# Side-chain changes in a minibinder against ribosomal protein bS20

The target was small ribosomal subunit protein bS20 from Planctomycetota.

Target sequence: MPNSKSAEKRVRQNKKQNAVNNHRKRLIKEGTRQFMNAVLEGDVVKAELQLRSATAILDRVAGKRTIHPNTAARRKSLLARKLNALRSPTANVVVTKPGKSKAKASKTA

Starting binder sequence: ARRRRREDEDEEEEEDEEELEDILEIMIEQAEFIIDLFERMQESPGNSGINRRLVRNALRQLLEALADFDRFLARRRRRA

This is the structural model for those sequences.
């Protein structure tokens, strides 16, 4: 039965794990901030690049269980909707099919 | 009052703390974004349509996070 050595190992692992988790959460915060800045600038191309970067961080951090997958999904949706608000007058760009947004592409129904 | 303390409960508590932190950070981030956006609108009123969409989006996302916060607190009270 483990005693103080087990408890000591657990404390050391918790401290190391907390430091890693804090670093990962900081990466998320910084990536989100860079995305928000691109949106404030009105730079759609930069905002798209920053969204991809922030999404990759969120997926990696969720894979390491620093955050719950639901949290990562929520954050990705939030950022994606903000990018759509930057690009679209209605905030939902998928309402019309991409390509010829002003054309009545076809009336198949 | 029917709690069974296991390693699963420790993990659940850590997930709850992380969820709360995330919800609060989202609210703070949206509030800061709105402030920055208002400052840009004062400096450059020519993009009012886009800026209005962004403000509306940020307010909606802030309210969504507040609703998440309320649900989180309600869930925690039921477990206590």
């Amino acid at each position: 039965m483990p005693n103080s050595k087990s408890a000591e190992k657990r404390v050391r692992q918790n401290k190391k794990q907390n430091a890693v988790n804090n670093h990962r959460k900081r990466l998320i915060k910084e990536g989100t901030r860079q995305f928000m800045n691109a949106v404030l600038e009105g730079d759609v191309v930069k905002a798209e690049l920053q969204l991809r970067s922030a999404t990759a961080i969120l997926d990696r951090v969720a894979g390491k269980r620093t955050i719950h997958p639901n949290t990562a999904a929520r954050r990705k949706s939030l950022l994606a909707r903000k990018l759509n608000a930057l690009r679209s007058p209605t905030a939902n760009v998928v309402v019309t099919k991409p390509g010829k947004s002003k054309a009545k592409a076809s009336k198949t129904a | 009052a029917r709690r069974r303390r296991r390693e699963d409960e420790d993990e659940e508590e850590e997930e709850d703390e992380e969820e709360l932190e995330d919800i609060l950070e989202i609210m703070i981030e949206q509030a800061e974004f709105i402030i920055d956006l208002f400052e840009r609108m004062q400096e450059s009123p020519g993009n009012s349509g886009i800026n209005r969409r962004l403000v509306r989006n940020a307010l909606r996302q802030l309210l969504e996070a507040l609703a998440d916060f309320d649900r989180f607190l309600a869930r925690r009270r039921r477990r206590a």

All structures and shifts in binding described here were predicted computationally, and none was measured.

## Design 1

E15H, F33M and N57K were made in the starting binder, the first reference, and predicted binding was reduced. M33 kept the phenylalanine's contacts with target M36, V39, L40 and K82. K57 lost the asparagine's hydrogen bond to target K82 and put a positive charge beside target R81, a plausible cost. New contacts from binder H15 to target H68 and from binder E18 to target T71 evidently did not compensate.

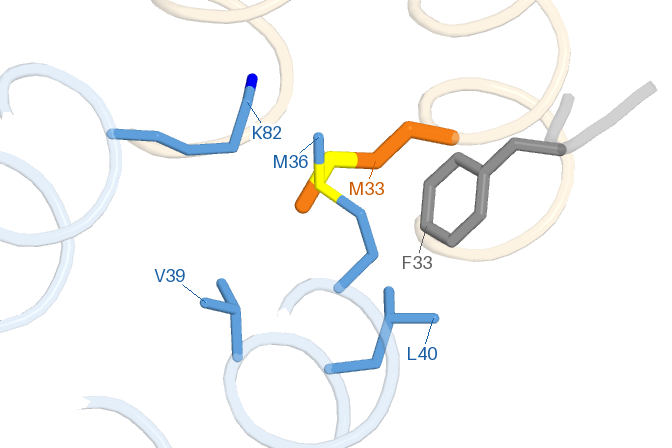
F33M beside target M36, V39, L40 and K82, with the old side chain gray, the new one orange and target residues blue. Dashes in these pictures mark polar contacts in a single prediction; some don't hold up in repeat predictions, and the text doesn't count them.

## Design 2

The calculation favored E25N, I26V and I50A, and this design became the reference. In the binder's first helix, N25 gave up a salt bridge with target R75, while V26 kept contact with target L78 but not R74. In the second helix, A50 lost a marginal contact with target L86. These losses did not explain the gain.

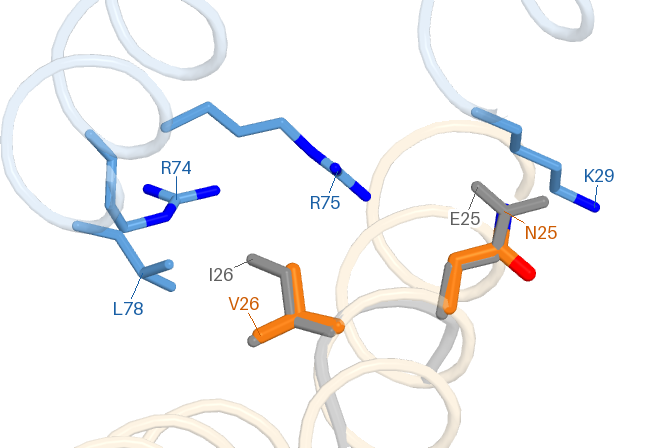
I26V and E25N with target K29, R74, R75 and L78.

## Design 3

With Q30E, R40K and Q61T, predicted affinity increased, and all three changes were carried into the new reference. E30 turned a hydrogen bond with target K82 into a salt bridge, a natural match for this basic surface. K40 still lay against target L40 and added a hydrogen bond to its backbone. T61 stayed against target L78, trading hydrogen bonds with the L78 backbone and K82 for one with target R81. Any of these could have contributed.

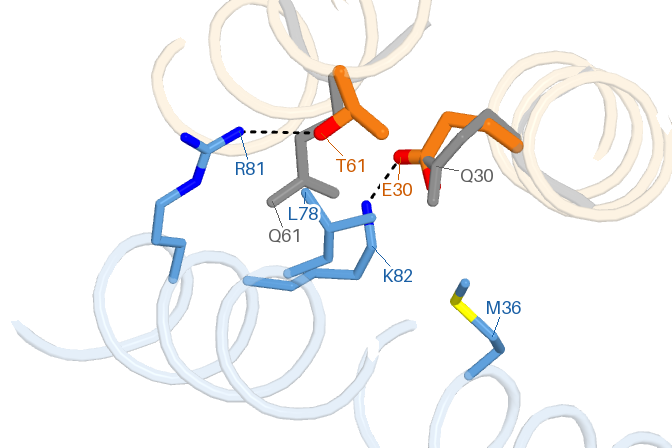
Q61T and Q30E with target M36, L78, R81 and K82.

## Design 4

E15R, V26T and N57E decreased predicted affinity. Binder position 15 made no lasting contact with either side chain. The more polar T26 only grazed target R75 and L78, where valine had packed. E57 rested on target R81, without the asparagine's hydrogen bond to K82 or contact with A85, suggesting that a complementary charge could not simply replace that fit.

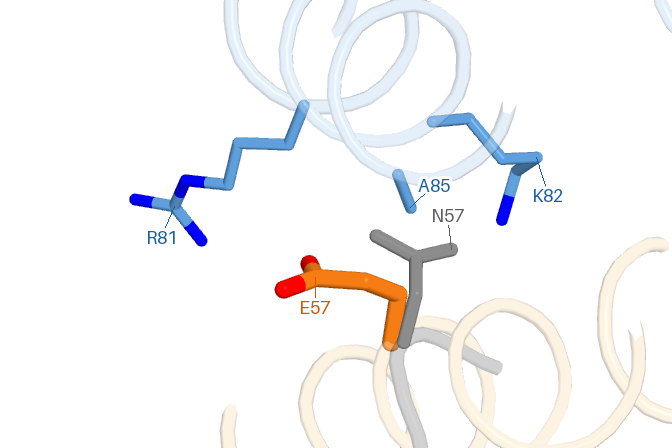
N57E with target R81, K82 and A85.

## Design 5

E21M, E29R and L54I were strongly disfavored by the calculation. The first two changes removed salt bridges, from binder E21 to target K25 and from binder E29 to target R75. M21 found no partner, and R29 lay against target T32. The β-branched I54 still reached target V39 and L86 but missed A85, as did binder R53's side-chain packing. Both charge pairing and shape may have suffered.

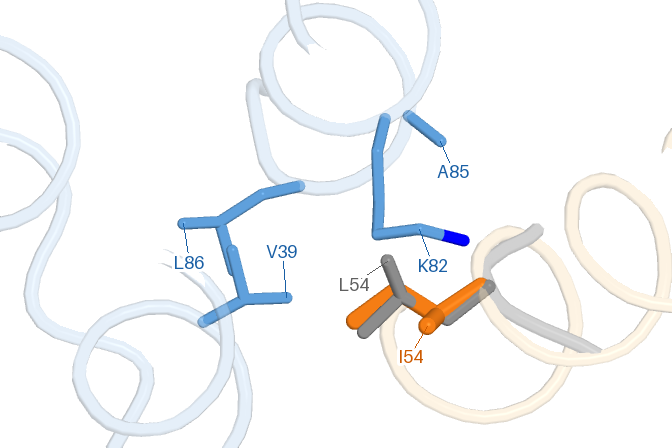
L54I with target V39, K82, A85 and L86.

## Design 6

Predicted binding was reduced by F33L, E64R and D68L. The smaller L33 touched target K82 but no longer covered the hydrophobic patch of M36, V39 and L40. R64 replaced a salt bridge to target R81 with a meeting of like charges. L68 gained packing on target R74, although binder D22 lost its salt bridge there. The uncovered patch and the charge reversal were the likeliest costs.

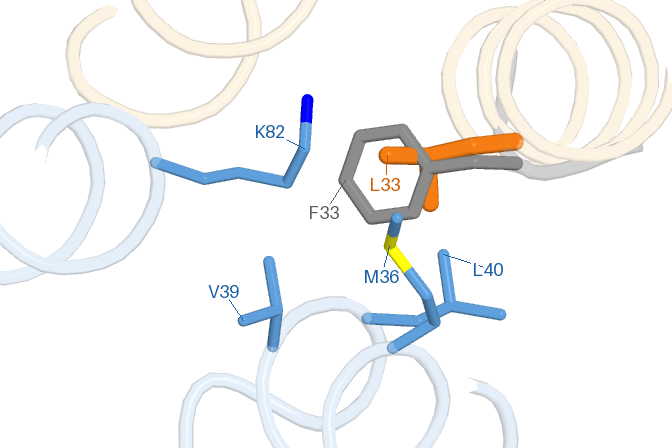
F33L with target M36, V39, L40 and K82.

## Design 7

R3Q, D22S and R53E left predicted binding essentially unchanged, and the reference was kept. Binder position 3 lay outside the interface. S22 lost the aspartate's salt bridges with target R74 and R75. E53 lost the arginine's hydrogen bonds to the backbone of target A85, L86 and R87, but stayed against A85 and bonded to target T90. The lost interactions were apparently dispensable or offset.

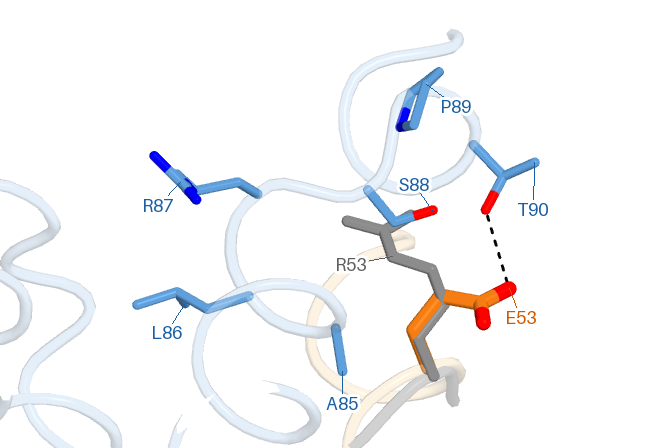
R53E with target A85, L86, R87, S88, P89 and T90.

## Design 8

After E18K, N25A and K40M, predicted affinity fell sharply, and the complex could not be placed reliably. In the reference, binder E18 and N25 had made only glancing contacts, whereas K40 had bonded to the backbone of target L40. Methionine's side chain cannot donate that bond, and K18 added positive charge near a basic target, but both explanations remained tentative.

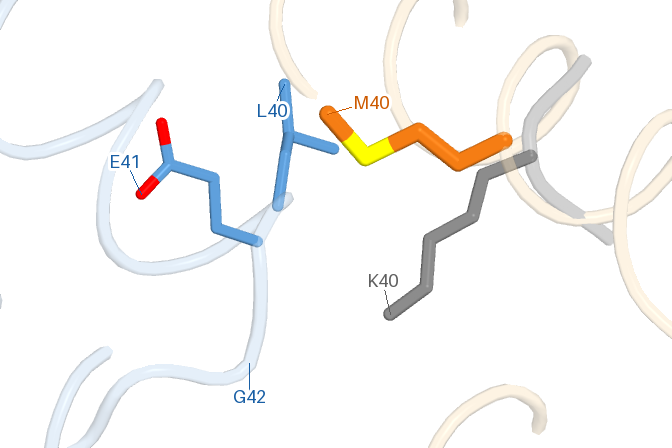
K40M, with the variant laid onto the reference pose, beside target L40, E41 and G42.

## Design 9

The calculation disfavored E11K, L37I and N57L. Binder position 11 stayed clear of the target, and I37 only brushed target L40, where leucine had packed. L57 lay against target R81 and K82 but could not hydrogen-bond to the lysine. Binder L54 also shifted from target L86 toward K82, and a new salt bridge between binder E32 and target R33 did not rescue the design.

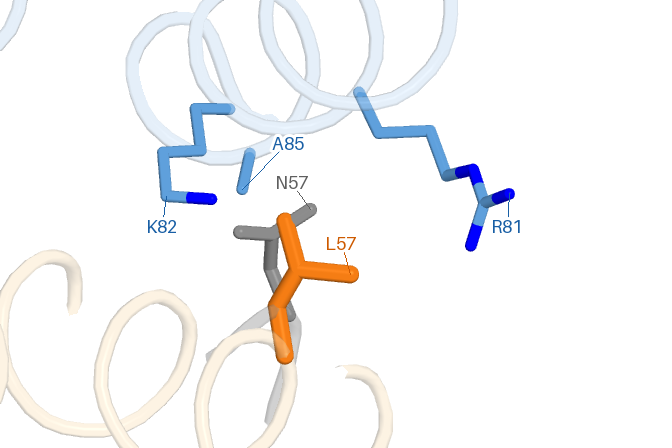
N57L with target R81, K82 and A85.

## Design 10

E21R, L37F and E64K lowered predicted affinity. F37 preserved the contact with target L40. R21, however, faced target K25 with like charge, and K64 no longer engaged target R81. Losing these salt bridges probably outweighed the contacts gained by binder E29 with target T32 and by binder E32 with target R33.

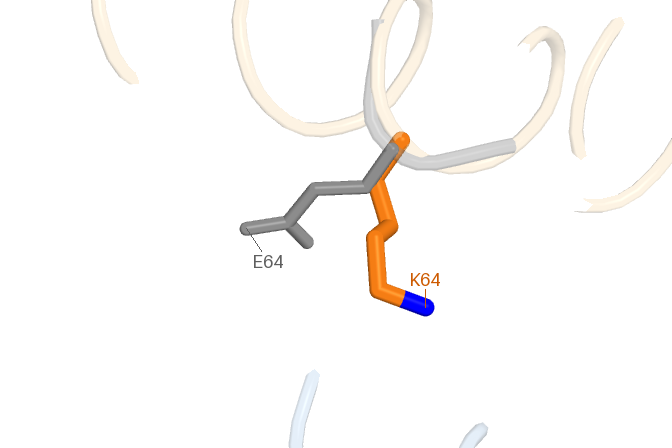
E64K, with the old binder laid onto the new pose and no target residue close enough to be drawn.

## Design 11

E30Y, K40T and R53F greatly reduced predicted binding, leaving no trustworthy arrangement of the complex. Y30 removed the charge that had paired with target K82, T40 was probably too short to reach the backbone of target L40, and F53 had no side-chain donor for the backbone at target A85 to R87. Since design 7 had tolerated losing those last bonds, their absence alone seemed an insufficient explanation.

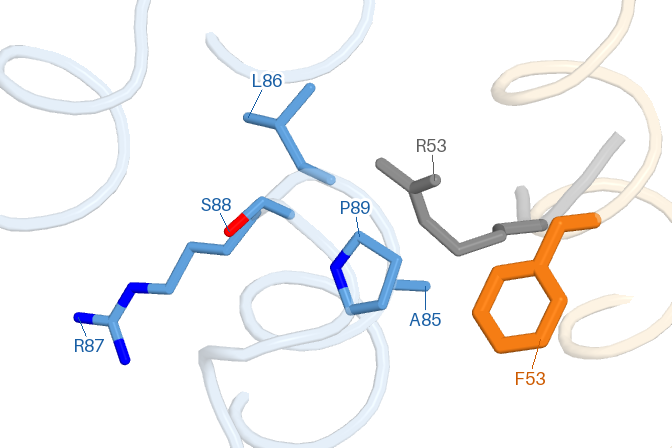
R53F, with the variant laid onto the reference pose, beside target A85, L86, R87, S88 and P89.

## Design 12

R3F, F33Y and L37A produced a large decrease in predicted affinity. F3 remained away from the target. Y33 kept target M36 and L40 but lost V39 and K82, and the small A37 hardly reached L40. Binder K40 also lost its bond to the target L40 backbone, and binder R53 its hold on target A85, consistent with a loosened fit around the hydrophobic patch.

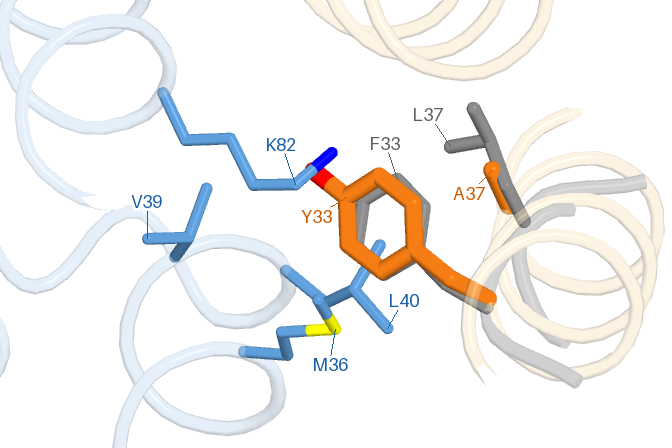
F33Y and L37A, with the old binder laid onto the new pose, beside target M36, V39, L40 and K82.

## Design 13

Predicted binding was much reduced with E18L, E21S and L54F. L18 made only faint contacts, and S21 kept a hydrogen bond to target K25 in place of the salt bridge. F54 touched target V39, A85 and L86 as leucine had, but binder N57 lost target K82 and binder R53 lost its bond to the target L86 backbone. The larger ring may have displaced these neighbors.

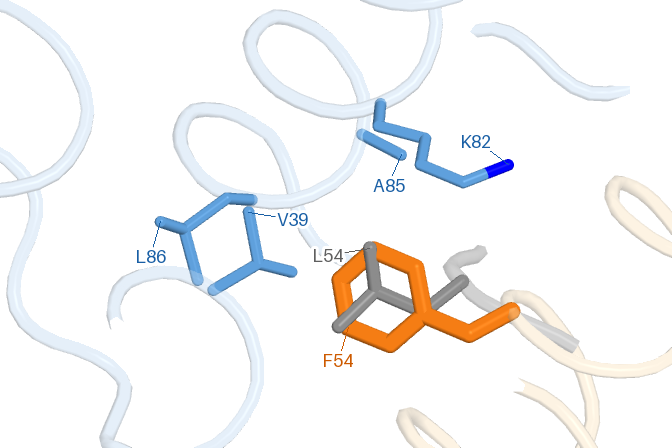
L54F with target V39, K82, A85 and L86.

## Design 14

The calculation strongly disfavored E29K, E30F and E32S. The salt bridges from binder E29 to target R75 and from binder E30 to target K82 disappeared, and the binder adopted a different pose. There K29 bonded to target N37, F30 lay on target V39 and L40, and S32 had no steady partner. The acidic pair may have helped hold the first helix in register.

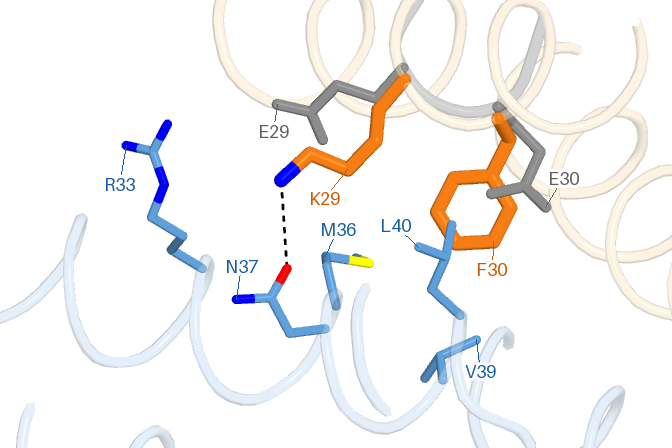
E29K and E30F, with the old binder laid onto the new pose, beside target R33, M36, N37, V39 and L40.

## Design 15

E32Q, F33Y and A50V cut predicted affinity substantially. Q32 lost a faint contact with target R33, V50 only skimmed target L86, and Y33 retained all the phenylalanine's partners. Elsewhere, binder V26 left target L78 and binder R53 lost its bond to the target L86 backbone. The tyrosine hydroxyl may have suited the nonpolar patch poorly, but the contacts did not account for so large a drop.

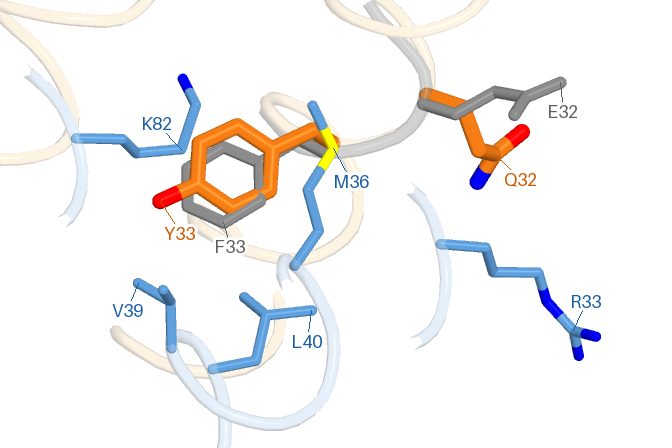
F33Y and E32Q with target R33, M36, V39, L40 and K82.

## Design 16

With E21K, R53Q and E64Q, predicted binding was reduced. K21 and Q64 made no lasting contacts, so the salt bridges to target K25 and R81 were gone. Q53 left the backbone at target A85 to R87 and rested on P89 and V93. Given the tolerance of R53E, the missing acids were the more likely cause.

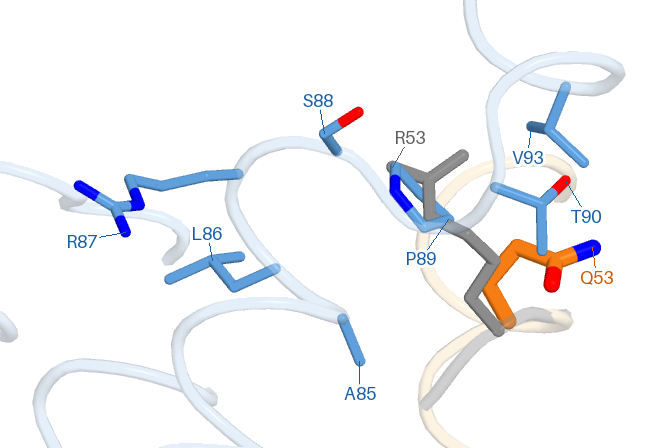
R53Q with target A85, L86, R87, S88, P89, T90 and V93.

## Design 17

E32Y, A50H and T61A were heavily disfavored by the calculation. Y32 found no partner, while H50 packed against target L86. A61 lost the threonine's hydrogen bond to target R81 and most of its contact with L78. Binder V26 also left target R75, and binder R53 lost its bond to the target L86 backbone. The added contact at position 50 apparently could not offset these losses.

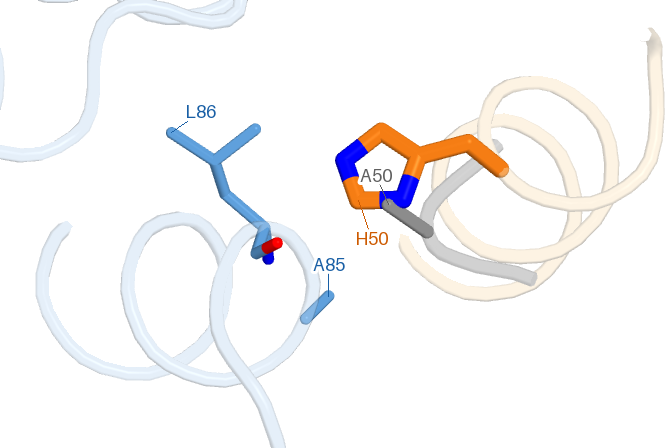
A50H with target A85 and L86.

## The final design

Design 3 was the best overall, carrying E25N, I26V, Q30E, R40K, I50A and Q61T. Its predicted binding was improved over the start, and its interface was modelled with confidence.

Final binder sequence: ARRRRREDEDEEEEEDEEELEDILNVMIEEAEFIIDLFEKMQESPGNSGANRRLVRNALRTLLEALADFDRFLARRRRRA

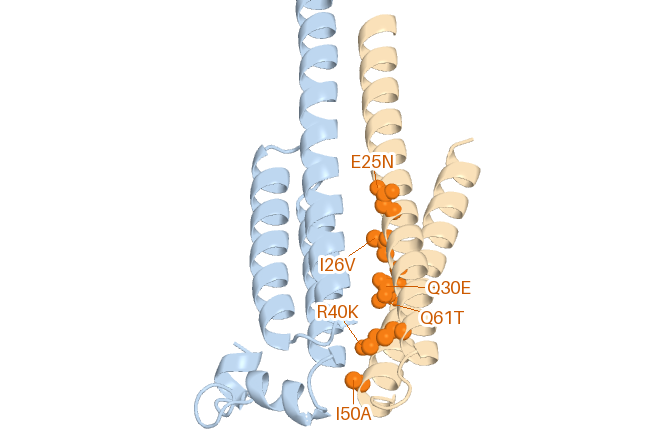
The final complex, with the target pale blue, the binder pale orange and side chains that differ from the start as orange spheres.

## What the predictions favor against bS20

Because changes always came in groups, these preferences were inferred from patterns across designs.

The predictions favored a nonpolar core flanked by acids. Binder F33 covered target M36, V39 and L40, with L37 beside it, and binder L54 fitted against target V39, A85 and L86. Binder V26 and T61 met target L78. The acids E21, E29, E30 and E64 paired with target K25, R75, K82 and R81, respectively. Polar side chains completed the fit, with binder N57 bonding to target K82, T61 to target R81 and K40 to the target L40 backbone. Binder D22 and R53 made extensive contacts but appeared more replaceable.

The predictions argued against neutralizing or reversing those four acids, replacing N57, or putting methionine or threonine at binder position 40. They also disfavored designs with methionine, leucine or tyrosine at 33, isoleucine or phenylalanine at 54, or side chains larger than alanine at 50, even when many of the original contacts survived.